The starting design is an antibody Fv set against a PTS EIIB type-3 domain-containing protein from Coriobacteriaceae.

Target: MKWMLCCFAGMTTSILGAKLEEEARGRGLDVEVKVFPIAEAESAMDGMQAILLGPHVKYMAEELAKTAGDIPIYIIPPQDFGMMNTKKIVDAVLEAIG

Starting design: VH: QVQLVQSGAEVKKPGSSVKVSCKASGYTNDDYGIHWVRQAPGQGLEWMGVILMGYGMPDYNQRFKGRVTITADESTSTAYMELSSLRSEDTAVYYCARGENKTMALDYWGQGTLVTVSS VL: DIVMTQTPLSLSVTPGQPASISCRSSRSLLDSRGNNYLHWYLQKPGQSPQLLIYKASNRFIGVPDRFSGSGSGTDFTLKISRVEAEDVGVYYCSQGYQLPITFGQGTKLEIK

Co-folded model of the target and the binder:
């Protein structure tokens, strides 16, 4: 599975992406988290099973939904983002995928 | 009116730390971050990092990894930047600036804080 | 990191004459919606930087209409239609496409 993670594409975004992959691997899931700046999200979403948005780029959710088709868009809650609560984030994304 | 007011100038010895404050007023914090930018004498602008005031998660320029800590007190609308293990090359004016999350344009700037590092 | 390159680095202009500053980025700053995440700042002598132009072509509030920005992708231009004495300072381009935010080296504008 490939998940898109969109934030500012800084150091924090890359760290969260790696931690999400590690959490999924610990559950026996083969997940690759692809990190993009929010500016690239619409052009890079093809082939993704989920789109994860940092809370500070949540304003893009409605616009991305217009082109995402069936790809679920998950806005990471501020507290889970700040604490890097990867267990809760992975749970929520898997539920959204169905 | 949007205003960013910084703490005063500091003189520090090599190896010590400095903590600069930036009090923001005149706007709500939901769509903006507080960025830190420094300028060595006669030099250009160098971005150090950002904090999103409601989220508590900073992001840093890798050039400063391990030496910069950016924090915020949302109750007072004040951001802080702490630079540790100071060297003479860290002598600069340190600015805070408000950045819109959508564009990362730095629209309002503090007055700057001169930090002088000398033995 | 996105490298921002300004030309010229220094500019001396007769009052009332036009001025033009070029900025080039090491990658495109254009998103799928047509937004260019390129901003221009002026730092007047002894002052903090101030925003002039955001998203390549939008004047910030209070900026005189003699300032205009243009360009797209990797190549951008700031123009001053008629330079005034108050325009003296260092001009910086910057990208807001991704972190870290990066700046050009600056272009010093002087009146001759």

Residues are numbered sequentially along each chain, not by an antibody scheme. Heavy CDR-H2 covers target Gly10 to Thr12, Pro55 and His56, while CDR-H3 reaches target Tyr59. The light chain lies over target Pro37 and Ala39 and pairs arginines with nearby glutamates. Both chains meet around target Phe8. All structures and effects here come from computation, not from experiment.

## Design 1: light S32M

Light Ser32, in CDR-L1, hydrogen-bonds to target Glu42. With methionine there, the modelled interaction gets stronger, and this becomes the baseline. Met32 lies against target Glu42 and Ser43, and light Arg33 gains contact with target Met60. Broader packing probably outweighs the lost hydrogen bond.

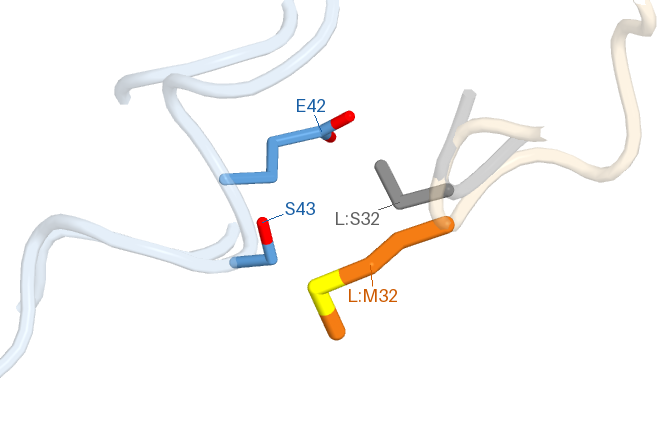
Light S32M beside target Glu42 and Ser43, with the old side chain gray, the new one orange and target residues blue. These views use one predicted model apiece and draw its polar contacts as dashes; some don't hold up in repeat predictions, and the text doesn't count them.

## Design 2: light Y97F

Light Tyr97, in CDR-L3, rests on target Pro37, Ala39 and Glu40, hydrogen-bonding to the last. Predicted binding is about the same with phenylalanine, so the baseline stays. The ring still touches all three residues, suggesting that the hydroxyl adds little.

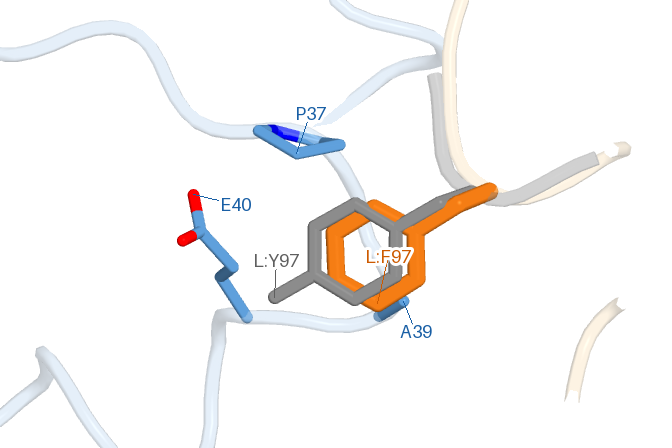
Light Y97F with target Pro37, Ala39 and Glu40.

## Design 3: heavy L52R and D59S, light Y37L

In the baseline, heavy Leu52 touches target Phe8 and His56, and light Tyr37 touches target Ala39. Heavy Asp59 hydrogen-bonds to the backbone of target Met11 and Thr12. Together, the changes are predicted to impair binding severely and are dropped. No reliable pose emerges, so contacts cannot show which change is responsible.

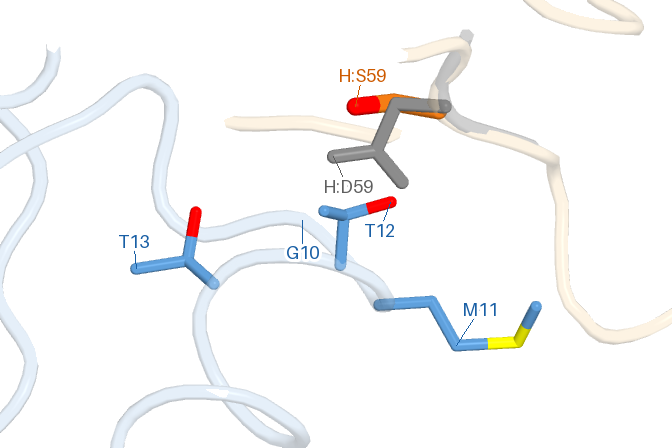
Heavy D59S, overlaid on the baseline pose, near target Gly10 to Thr13.

## Design 4: heavy K102R

Heavy Lys102, in CDR-H3, leans on target Tyr59. Arginine leaves the modelled interaction essentially unchanged, and the baseline keeps lysine. The new side chain meets the same tyrosine, so either long, positively charged residue seems to serve.

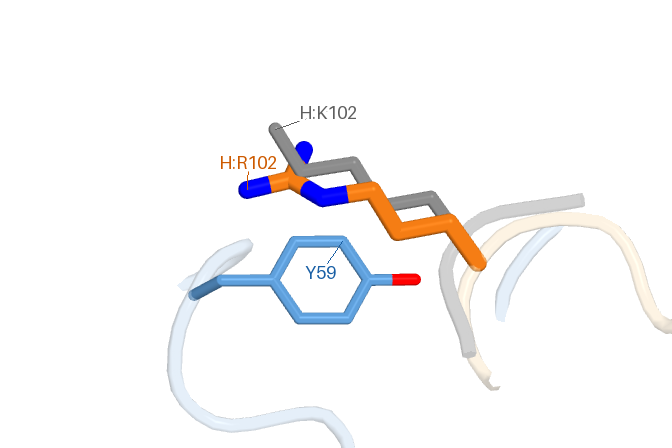
Heavy K102R next to target Tyr59.

## Design 5: heavy D59N, light Y37F and Q98T

Heavy Asp59 holds the target backbone at Met11 and Thr12, while light Tyr37 and Gln98 touch target Ala39 and Pro37, respectively. Predicted binding is far weaker, and none of the changes is kept. The antibody cannot be placed with confidence. Asparagine lacks the negative charge that suits the start of a helix, a plausible cause, but the light changes may also contribute.

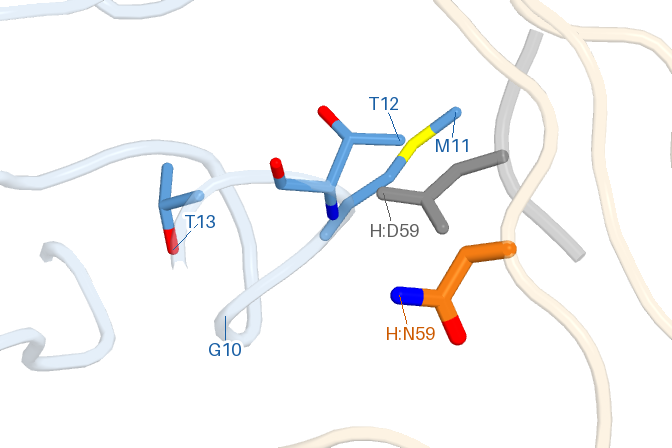
Heavy D59N with target Gly10 to Thr13.

## Design 6: light Y97A

This change removes the light Tyr97 ring that covers target Pro37, Ala39 and Glu40. The modelled interaction gets much weaker, so tyrosine stays. There is no dependable pose to inspect, but since phenylalanine is tolerated, losing the ring is the likely cause.

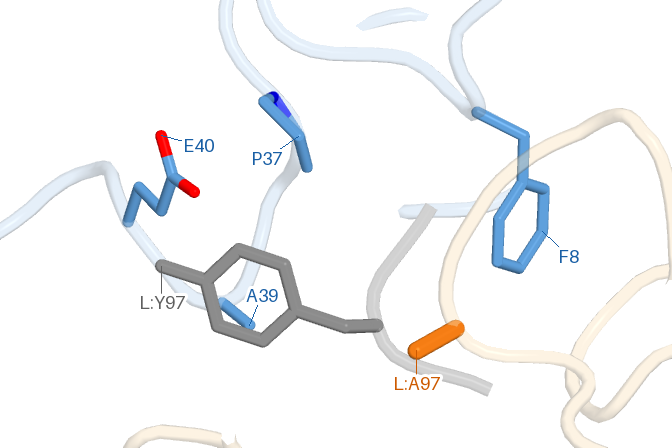
Light Y97A near target Phe8, Pro37, Ala39 and Glu40.

## Design 7: light Y37L

Light Tyr37, which contacts target Ala39 from CDR-L1, now changes alone. Leucine is predicted to impair binding and is not adopted. It makes no stable target contact. Light Met32 also shifts from target Ser43 to Met60 and Leu64, and light Arg33 stops packing against target Glu63. Leucine may be too short to reach the target and steady the loop.

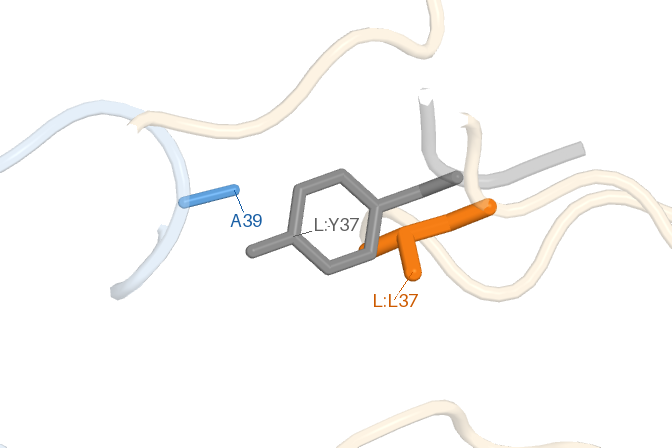
Light Y37L and target Ala39.

## Design 8: heavy L52F

Heavy Leu52, in CDR-H2, sits against target Phe8 and His56. Predicted binding is stronger with phenylalanine, which joins light Met32 in the baseline. Phe52 keeps both partners, and heavy Met57 now also reaches target His56. A larger, flat side chain probably fits these two aromatic rings more closely.

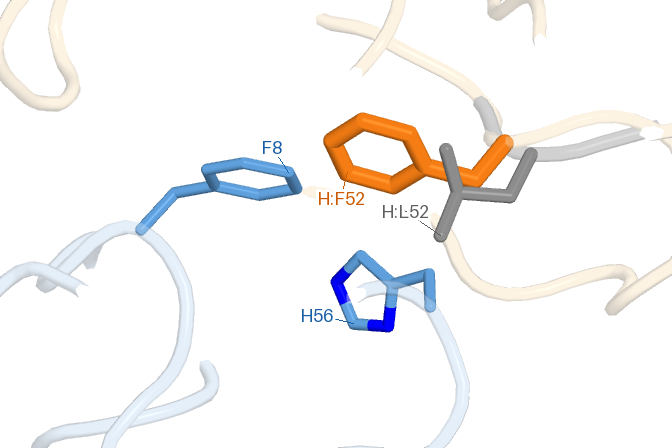
Heavy L52F with target Phe8 and His56.

## Design 9: light Y97L

In this baseline, light Tyr97 contacts target Pro37 and Ala39. With leucine, the modelled interaction gets weaker, and the change is set aside. Leu97 only grazes target Pro37, Ala39 and Glu40, suggesting that hydrophobicity cannot replace the reach of a ring.

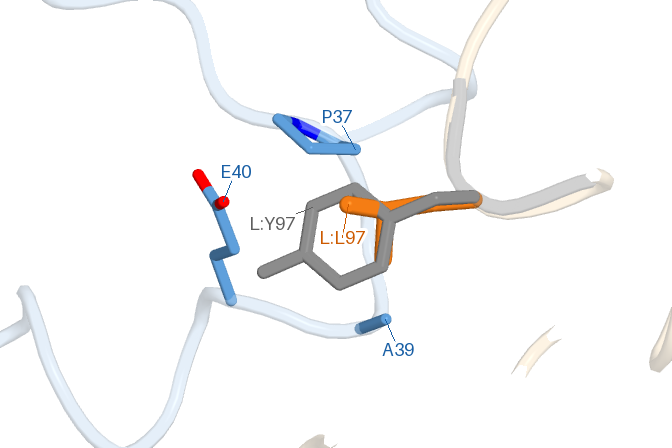
Light Y97L beside target Pro37, Ala39 and Glu40.

## Design 10: light Y97Q

Glutamine replaces the same light Tyr97 over target Pro37 and Ala39. Predicted binding is much weaker, and the baseline stands. Gln97 touches only Ala39, light Tyr37 loses its contact with that target residue, and other CDR-L1 contacts rearrange. A flexible polar side chain seems a poor cover for this nonpolar patch.

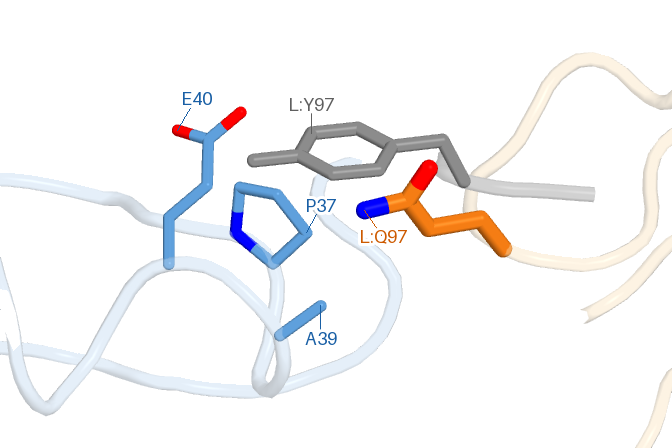
Light Y97Q with target Pro37, Ala39 and Glu40.

## Design 11: heavy Y55I and K102R, light Y97F

Heavy Tyr55 spans target Pro55, His56 and Pro78, heavy Lys102 meets target Tyr59, and light Tyr97 covers target Pro37 and Ala39. The combination is predicted to improve binding, and all three changes enter the baseline.

Heavy Ile55 keeps target Pro55 and His56 but gives up Pro78, while heavy Met57 trades target His56 for Thr12. Heavy Arg102 stays on target Tyr59, and light Phe97 adds target Glu40. K102R and Y97F are each neutral on an earlier baseline, but Y55I is never tested alone, so the gain belongs to the set.

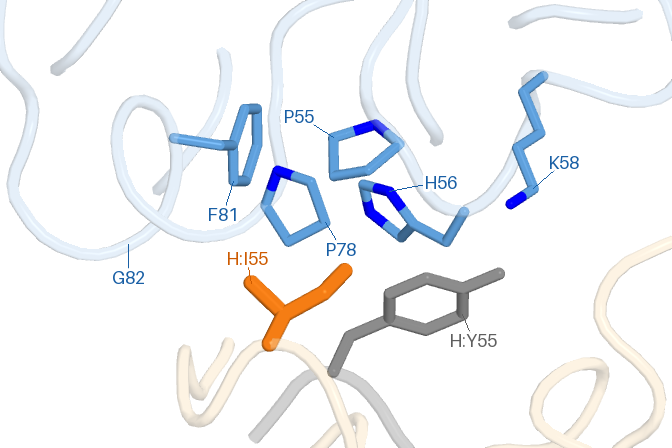
Heavy Y55I among target Pro55, His56, Lys58, Pro78, Phe81 and Gly82.

## Design 12: heavy G54A and D59N, light F97Y

Heavy Gly54 just brushes target Pro78, heavy Asp59 lies along target Gly10 to Thr12, and light Phe97 covers target Pro37, Ala39 and Glu40. The modelled interaction gets far weaker, and the design is discarded. No trustworthy pose results. Tyrosine is already tolerated at light 97, so suspicion falls on the lost charge at heavy 59 or the added methyl at heavy 54.

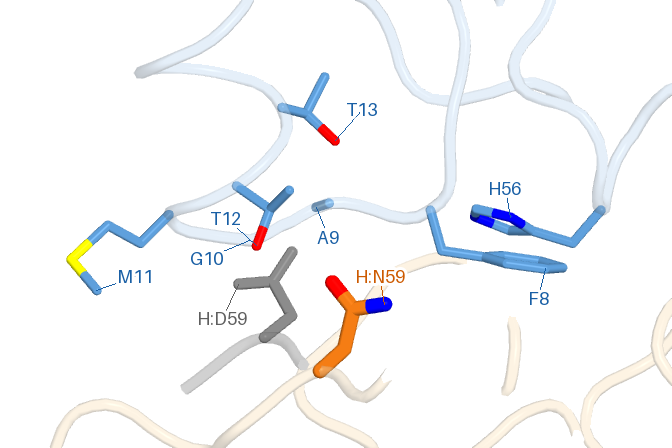
Heavy D59N near target Phe8 to Thr13 and His56.

## Design 13: heavy F52Y, light D31G and F97A

Heavy Phe52 contacts target Phe8 and His56, while light Asp31 and Phe97 share target Ala39. These changes are predicted to impair binding greatly, and the baseline is retained. The pose is too uncertain to read. Alanine at light 97 is harmful alone in design 6 and may be again, though the other changes cannot be cleared.

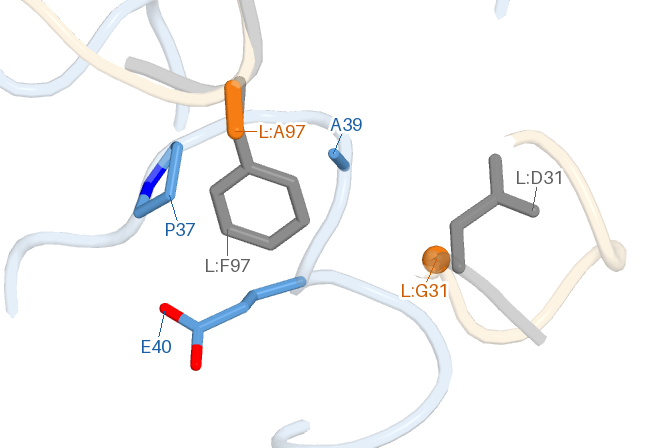
Light F97A and D31G, overlaid on the baseline pose, with target Pro37, Ala39 and Glu40.

## Design 14: light L99V

Light Leu99, in CDR-L3, touches target Phe8 and Gly10 and forms a backbone-to-backbone hydrogen bond with Phe8. Predicted binding holds about level with valine, so leucine remains. Val99 loses target Gly10 but keeps both interactions with Phe8, which may matter more. Heavy Asn101 also gains a backbone hydrogen bond to target Tyr59.

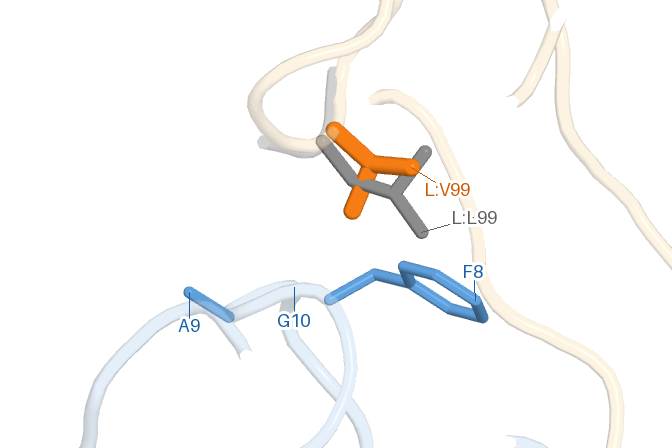
Light L99V beside target Phe8, Ala9 and Gly10.

## Design 15: heavy P58K

Heavy Pro58 hydrogen-bonds through its backbone to target Thr12. Lysine makes the modelled interaction weaker and is not kept. The bond survives, but neighbouring contacts shift: heavy Met57 trades target Gly82 for His56, and light Leu99 loses target Gly10. Proline's rigidity may help hold CDR-H2 in shape.

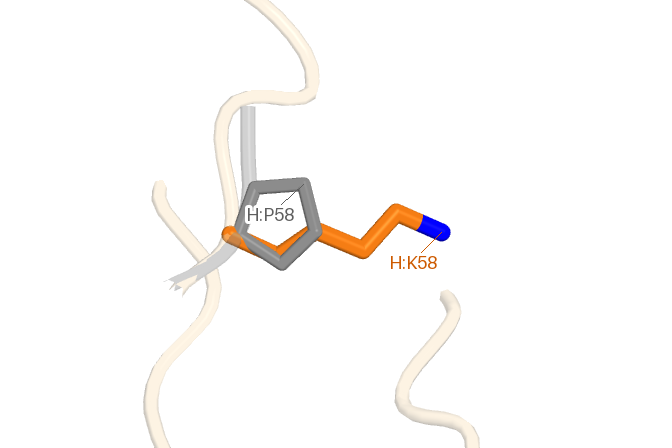
Heavy P58K, with no target residue near enough to draw.

## Design 16: heavy R102Y

Heavy Arg102 rests against target Tyr59. With tyrosine in its place, predicted binding is far weaker, and arginine stays. The new ring still touches target Tyr59, so contacts do not explain the loss. The charge or flexibility shared by lysine and arginine may matter.

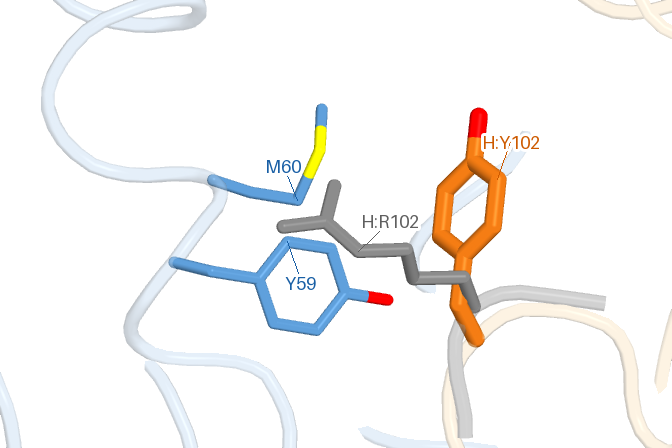
Heavy R102Y with target Tyr59 and Met60.

## What the target asks of a binder

Design 11 is the best overall, with predicted binding far stronger than at the start. It carries heavy L52F, Y55I and K102R, plus light S32M and Y97F.

Final design: VH: QVQLVQSGAEVKKPGSSVKVSCKASGYTNDDYGIHWVRQAPGQGLEWMGVIFMGIGMPDYNQRFKGRVTITADESTSTAYMELSSLRSEDTAVYYCARGENRTMALDYWGQGTLVTVSS VL: DIVMTQTPLSLSVTPGQPASISCRSSRSLLDMRGNNYLHWYLQKPGQSPQLLIYKASNRFIGVPDRFSGSGSGTDFTLKISRVEAEDVGVYYCSQGFQLPITFGQGTKLEIK

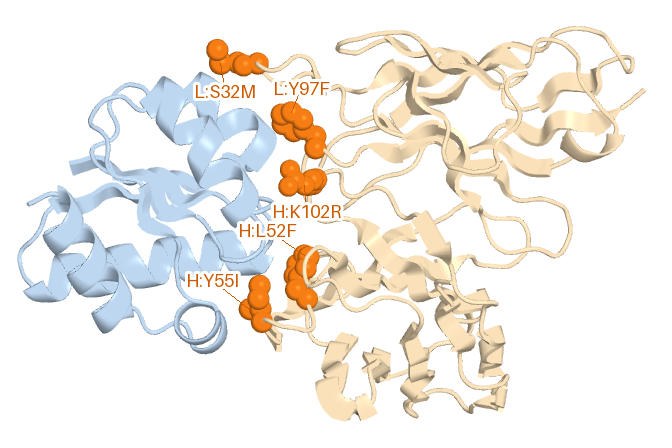
The whole final complex, with the target pale blue, the binder pale orange and side chains that differ from the start as orange spheres.

The predictions favor aromatic rings on two patches: phenylalanine at heavy 52 against target Phe8 and His56, and phenylalanine or tyrosine at light 97 over target Pro37 and Ala39, supported by light Tyr37. They prefer methionine to serine at light 32 and accept lysine or arginine at heavy 102. Light 99 keeps its backbone bond with either leucine or valine, and isoleucine suits heavy 55 in the combination tested.

They also favor keeping heavy Pro58 and Asp59 at the start of the target helix bearing Met11 and Thr12, although the aspartate is only ever replaced alongside other changes. The choices to avoid, by these predictions, are alanine, leucine or glutamine at light 97, leucine at light 37, lysine at heavy 58 and tyrosine at heavy 102.